Student: Which surface of the target, a bacterial nucleotidyltransferase, does this nanobody cover? Here are the sequences, each numbered sequentially, without an antibody numbering scheme.

Target: MNNEIKIDIPHEKIAEFCKKNHIMKLSFFGSVLREDFGPDSDIDVLVDFIPGMGPGFFGLSHMELELSDIIGRKVDLRTPNELSRYFRDEVVSSARTEYAEG

Starting nanobody: QVQLVESGGGLVQAGGSLRLSCAASGFTLSDYLVAWYRQAPGKEREWVAAISVDGDRTRYADSVKGRFTISRDNAKNTVYLQMNSLKPEDTAVYYCNVYDTNAVVLIPLYWGQGTQVTVSA

Co-folded model of the target and the binder:
């Protein structure tokens, strides 16, 4: 599972991004971890913010664009509140954490 | 049965102090990040403070920074919110909740029923 990330991960840039944006945990999920990942697939990313420190409405859109530039692929940035019940179970069972604040 | 119980609320004059307690039963509070929230009538619930699992990191909303202090006493399975220099705008029902920081999806697991704080001018 964790060995099946289908893209090169700029670990240090992602860590800097997370610290700047008050992200407690950043995880990959969805097709980037599976064999059906293709050249046109978006990168599904879950961010958990430090309680109380999450961005406003426009801040999420800006973070999504910035992270897309860092990764070199279109990122679909999600928060726990935006996950459906069905999708949440998939994320819990299969996601790969890239960054966690200790 | 798993429960979080808030207590320590009441009526206090502006400038006064209260100490709220968040006591856990049925589980060990020391395994979780604990956060305090509050909700005034007609307003959305807002975050107030948080304390890390081991107690070495505390975080506060700007509106309470310097006035409120969160702490934990793991021997008593309890987290406290010391509220000093209270203002009428601090009037709200105060809730605690817990987060499992080992989970991939960081959402609140348990909520208490709340304790009323009323600050008179």
């Amino acid at each position: 599972m964790n060995n099946e990330i289908k893209i090169d991960i700029p670990h240090e840039k992602i860590a800097e991004f997370c610290k700047k944006n008050h992200i407690m945990k950043l995880s990959f999920f969805g097709s980037v971890l599976r064999e059906d990942f293709g050249p046109d697939s978006d990168i599904d990313v879950l961010v958990d913010f430090i309680p109380g420190m999450g961005p406003g409405f426009f801040g999420l859109s800006h973070m999504e664009l910035e992270l897309s530039d860092i990764i070199g692929r279109k990122v679909d940035l999600r928060t726990p509140n935006e996950l459906s019940r069905y999708f949440r179970d998939e994320v819990v069972s299969s996601a790969r954490t890239e960054y966690a604040e200790g | 049965q798993v429960q979080l119980v808030e207590s320590g609320g009441g009526l206090v004059q502006a400038g006064g102090s209260l100490r709220l307690s968040c006591a856990a039963s049925g589980f060990t509070l020391s395994d979780y990040l604990v956060a305090w929230y509050r909700q005034a009538p007609g307003k959305e619930r807002e975050w107030v403070a948080a304390i890390s699992v081991d107690g070495d990191r505390t975080r506060y909303a700007d509106s309470v920074k310097g006035r409120f202090t969160i702490s934990r006493d793991n021997a008593k399975n309890t987290v406290y919110l010391q509220m000093n220099s209270l203002k009428p705008e601090d009037t709200a029902v105060y809730y605690c909740n817990v987060y499992d920081t080992n989970a991939v999806v960081l959402i609140p697991l348990y909520w208490g029923q709340g304790t009323q704080v009323t600050v008179s001018a």

Tutor: The site spans target strands around K25 and D48, helical positions P80 and V92, the loop from I50 to M53, and the tail at E101. All structures and binding effects here are computed and would need experiments to confirm. Each trial is compared with the template, the best design so far.

Student: What does R57→D in the binder's CDR2 do?

Tutor: The starting design has no reliable pose, so R57 has no known partner. Reversing its charge is predicted to diminish binding. The variant cannot be placed reliably either, leaving the cause open.

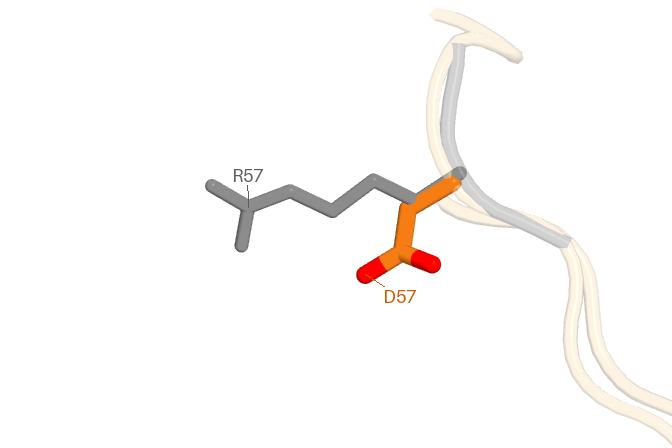
R57→D, with no target residue near enough to draw; close-ups show old side chains in gray, new ones in orange and target residues in blue. These views use one predicted model apiece and draw its polar contacts as dashes; only those that persist from model to model count as bonds in the text.

Student: And L33→F/R57→S, in CDR1 and CDR2?

Tutor: Neither original residue has a contact we can trust. The pair scores below the template, again without a dependable pose, and neither mutation can be singled out.

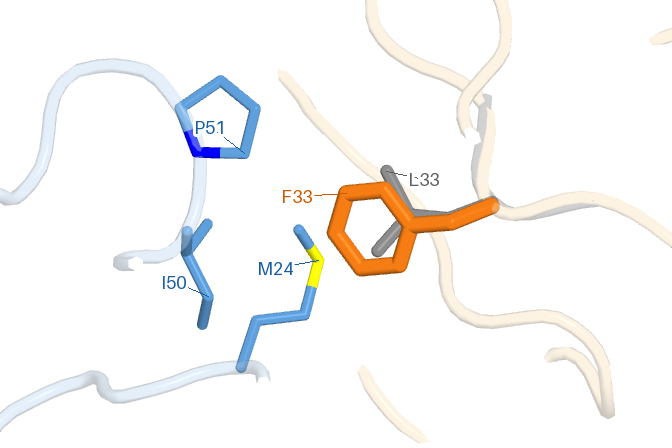
L33→F near target M24, I50 and P51.

Student: What about A50→N/R59→W, both in CDR2?

Tutor: These positions also lack known partners. Together the mutations are predicted to boost binding greatly, and this becomes the template. A pose emerges in which binder N50 hydrogen-bonds to the backbone of target P51, while W59 rests against target I50 and M53. An amide for the backbone and an aromatic ring for nonpolar side chains plausibly suit this loop, though the credit is shared.

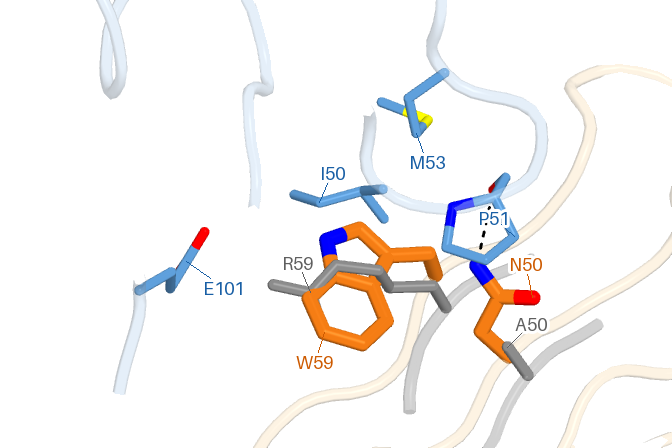
A50→N/R59→W with target I50, P51, M53 and E101.

Student: In CDR3, how does A103→G/V105→P fare?

Tutor: The backbone of A103 hydrogen-bonds to target K25, and V105 touches target P80 and L83. This variant scores far below the template and has no trustworthy pose. Glycine loosens a backbone and proline constrains it, so either might disturb the loop.

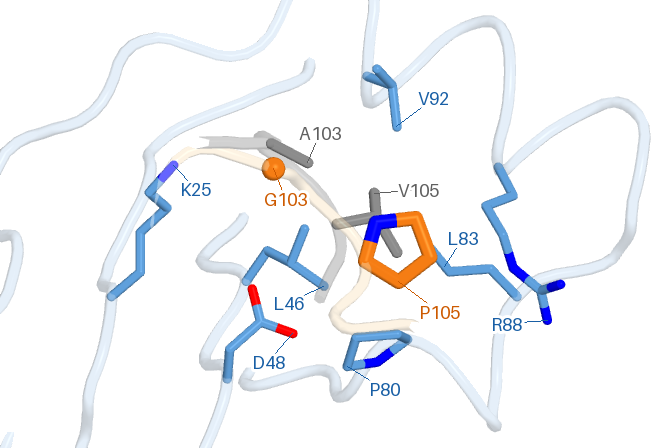
A103→G/V105→P amid target residues including K25, P80 and L83.

Student: What happens with L106→T?

Tutor: This CDR3 leucine lies against target M24 and D48, and its backbone hydrogen-bonds to D48. Threonine is predicted to diminish binding sharply, and the pose becomes uncertain. A shorter, more polar side chain probably cannot replace leucine's packing.

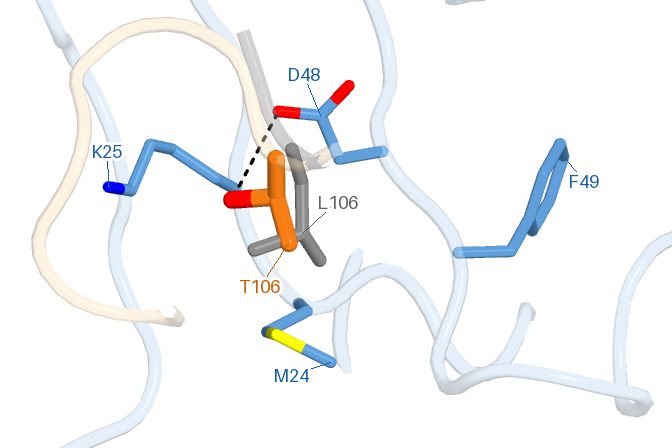
L106→T beside target M24, K25, D48 and F49.

Student: And L33→I?

Tutor: Binder L33 nestles against target M24 and P51. Isoleucine scores far below it, with no convincing placement. Both are equally large and nonpolar, so shape may matter, since isoleucine branches closer to the backbone.

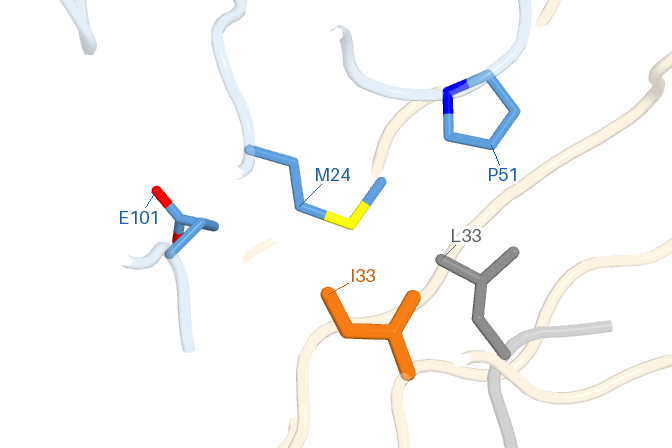
L33→I with target M24, P51 and E101.

Student: What does R57→A do?

Tutor: In this template, R57 leans on target E101 and forms a salt bridge with it. The mutation is predicted to diminish binding. Alanine keeps no lasting contact, presumably because it has neither the reach nor the charge.

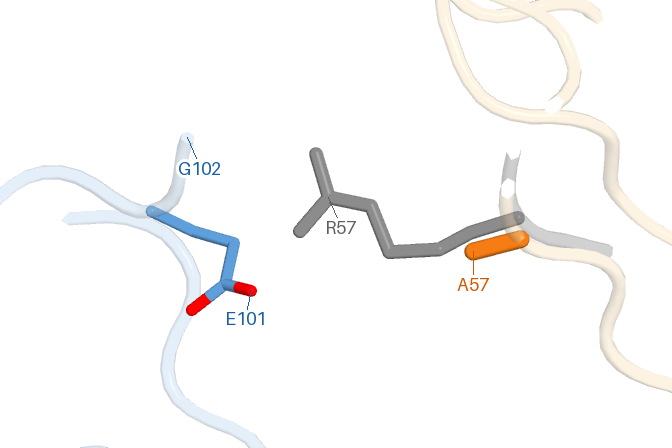
R57→A near target E101 and G102.

Student: And R57→K/A103→V?

Tutor: R57 supplies that salt bridge, and A103 the backbone bond to target K25. The combination falls far below the template in score, and its pose is unresolved. Lysine keeps the charge but may pair less well, or valine may crowd the loop; this trial cannot separate them.

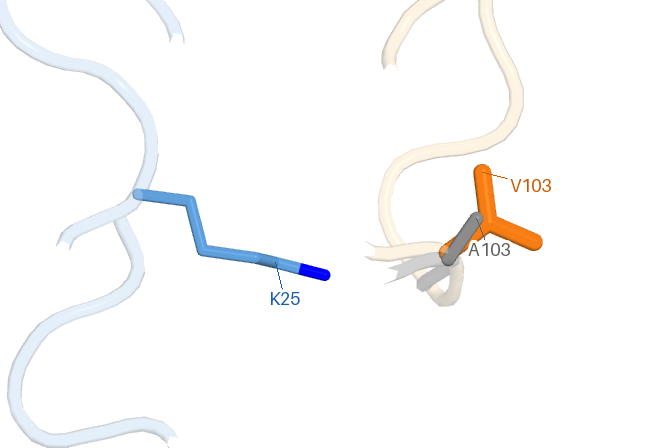
A103→V beside target K25.

Student: How about L106→R/I107→F in CDR3?

Tutor: L106 sits on target M24 and D48, while I107 only grazes target P80. The pair is predicted to diminish binding. R106 merely brushes D48, despite their opposite charges, and F107 finds no steady partner. Binder D54, W59 and Y99 gain contacts with target G102, E101 and M24 respectively, but L33 leaves M24 and V105 leaves P80. The interface seems to shift without making up for the lost packing.

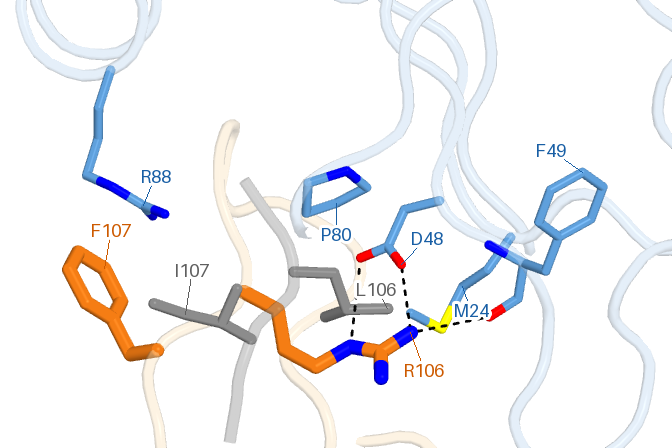
L106→R/I107→F near target residues including M24, D48 and P80.

Student: What comes of V104→L/I107→L?

Tutor: Binder V104 lightly touches target K25, S27, L46, D48, V91, V92, A95 and T97, and I107 skims P80. The variant scores below the template. L104 settles against V91, V92 and A95, while L107 has no stable contact. Closer packing at 104 sounds helpful, so the contacts do not readily explain this.

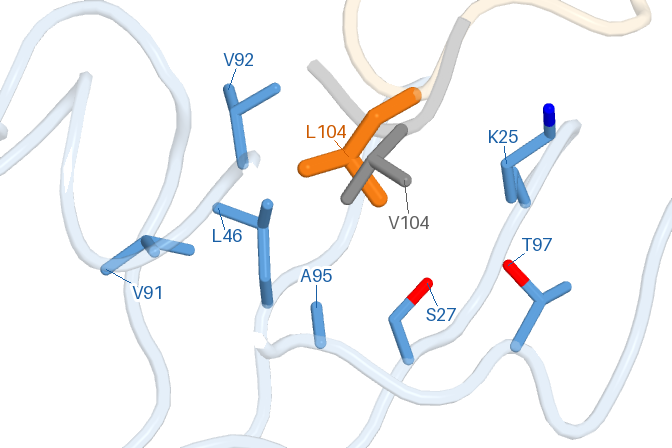
V104→L among target residues including V91, V92 and A95.

Student: And R57→T?

Tutor: That replaces the arginine paired with target E101, and it is predicted to diminish binding. Like alanine, threonine makes no persistent contact, which again suggests that the salt bridge is useful.

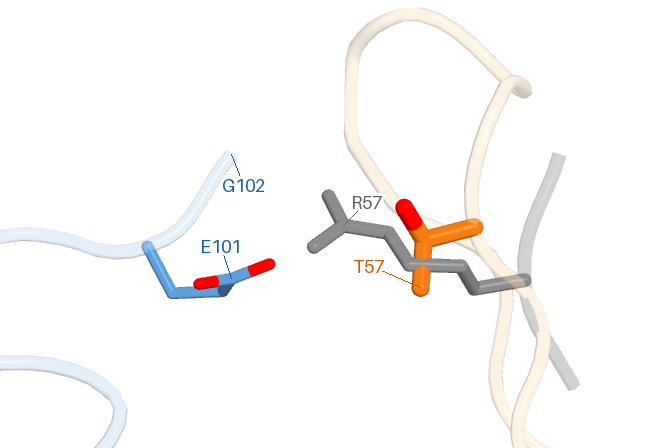
R57→T near target E101 and G102.

Student: What about N50→I on the binder?

Tutor: The asparagine hydrogen-bonds to the backbone of target P51. Isoleucine scores far below it. The new side chain touches P51 but cannot form that bond, a likely reason. Binder V53, W59 and V104 pick up target G102, E101 and A95 respectively, while L33 loses P51 and T101 loses M24.

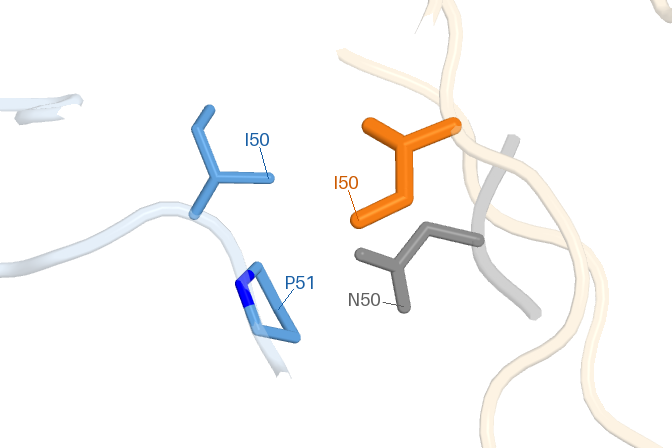
Binder N50→I beside target I50 and P51.

Student: How does A103→G do alone?

Tutor: A103 meets target K25 through a backbone hydrogen bond. Glycine is predicted to boost binding and joins the template. That bond stays, binder V104 gains packing on target A95, and L106 reaches P51, although T101 loses M24 and N102 loses its backbone bond to K25. Removing the methyl group may let CDR3 settle better. It also points to proline as the likely problem in A103→G/V105→P.

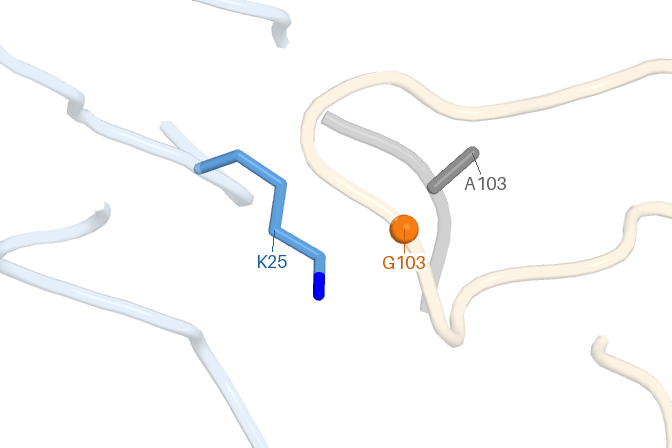
A103→G beside target K25.

Student: And V105→I?

Tutor: V105 now rests on target P80. Isoleucine scores above the template and is carried forward. It keeps P80 and also reaches target V92, so its extra carbon probably fills more of this nonpolar patch without constraining the backbone as proline would.

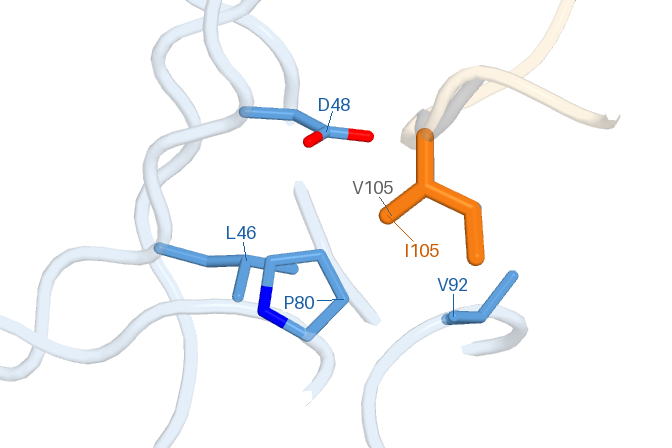
V105→I with target L46, D48, P80 and V92.

Student: What does Y99→N in CDR3 do?

Tutor: The tyrosine lies against target P51. Asparagine is predicted to diminish binding substantially, leaving no reliable pose. Aromatic rings pack well on proline, and a small amide probably cannot stand in for one.

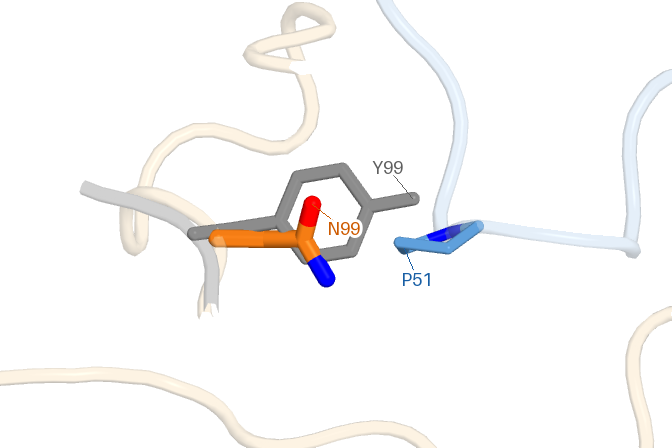
Y99→N, laid onto the template's pose, near target P51.

Student: And N50→I on the current template?

Tutor: Binder N50 still bonds to the backbone of target P51. The mutation scores below the template, though by less than before. The isoleucine contacts target I50 and P51, while framework W47 loses P51. Again, nonpolar contact seems a poor trade for the hydrogen bond.

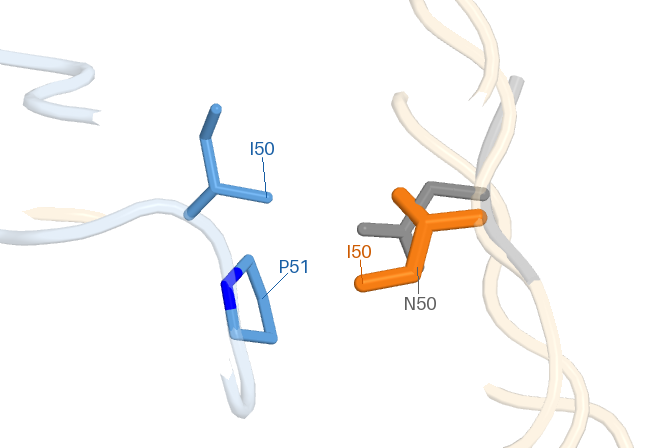
Binder N50→I with target I50 and P51.

Student: Which design is best overall?

Tutor: The one carrying A50→N/R59→W/A103→G/V105→I. It scores far above the start, with moderate confidence in its predicted interface.

Final nanobody: QVQLVESGGGLVQAGGSLRLSCAASGFTLSDYLVAWYRQAPGKEREWVANISVDGDRTWYADSVKGRFTISRDNAKNTVYLQMNSLKPEDTAVYYCNVYDTNGVILIPLYWGQGTQVTVSA

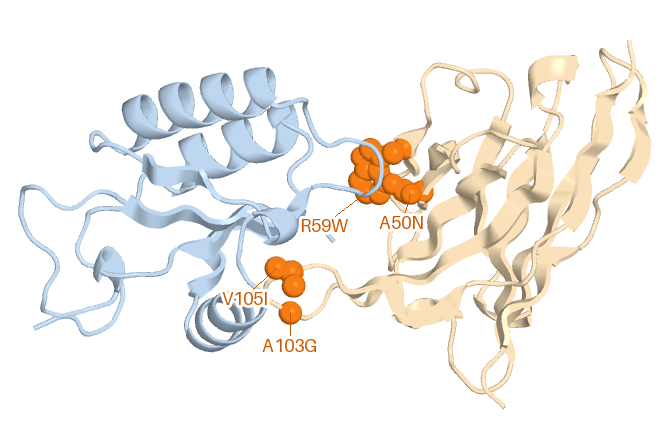
The final complex, with the target pale blue, the binder pale orange and side chains that differ from the start as orange spheres.

Student: So what does this target want from a binder?

Tutor: The predictions favor surrounding target P51 with nonpolar and aromatic side chains from binder L33, W47, Y99 and L106, while N50 hydrogen-bonds to its backbone. Beside them, W59 covers target I50 and M53, and the long, positive R57 pairs with E101.

In CDR3, they favor glycine at 103, backbone bonds to target K25 and D48, and aliphatic side chains: V104 on target V92 and A95, I105 on P80 and V92, and L106 on M24.

They disfavor isoleucine at binder positions 33 and 50, short neutral residues at 57, small polar ones at 99 and 106, and probably proline at 105. Extra contacts alone are a poor guide, since several variants gain some and still score lower.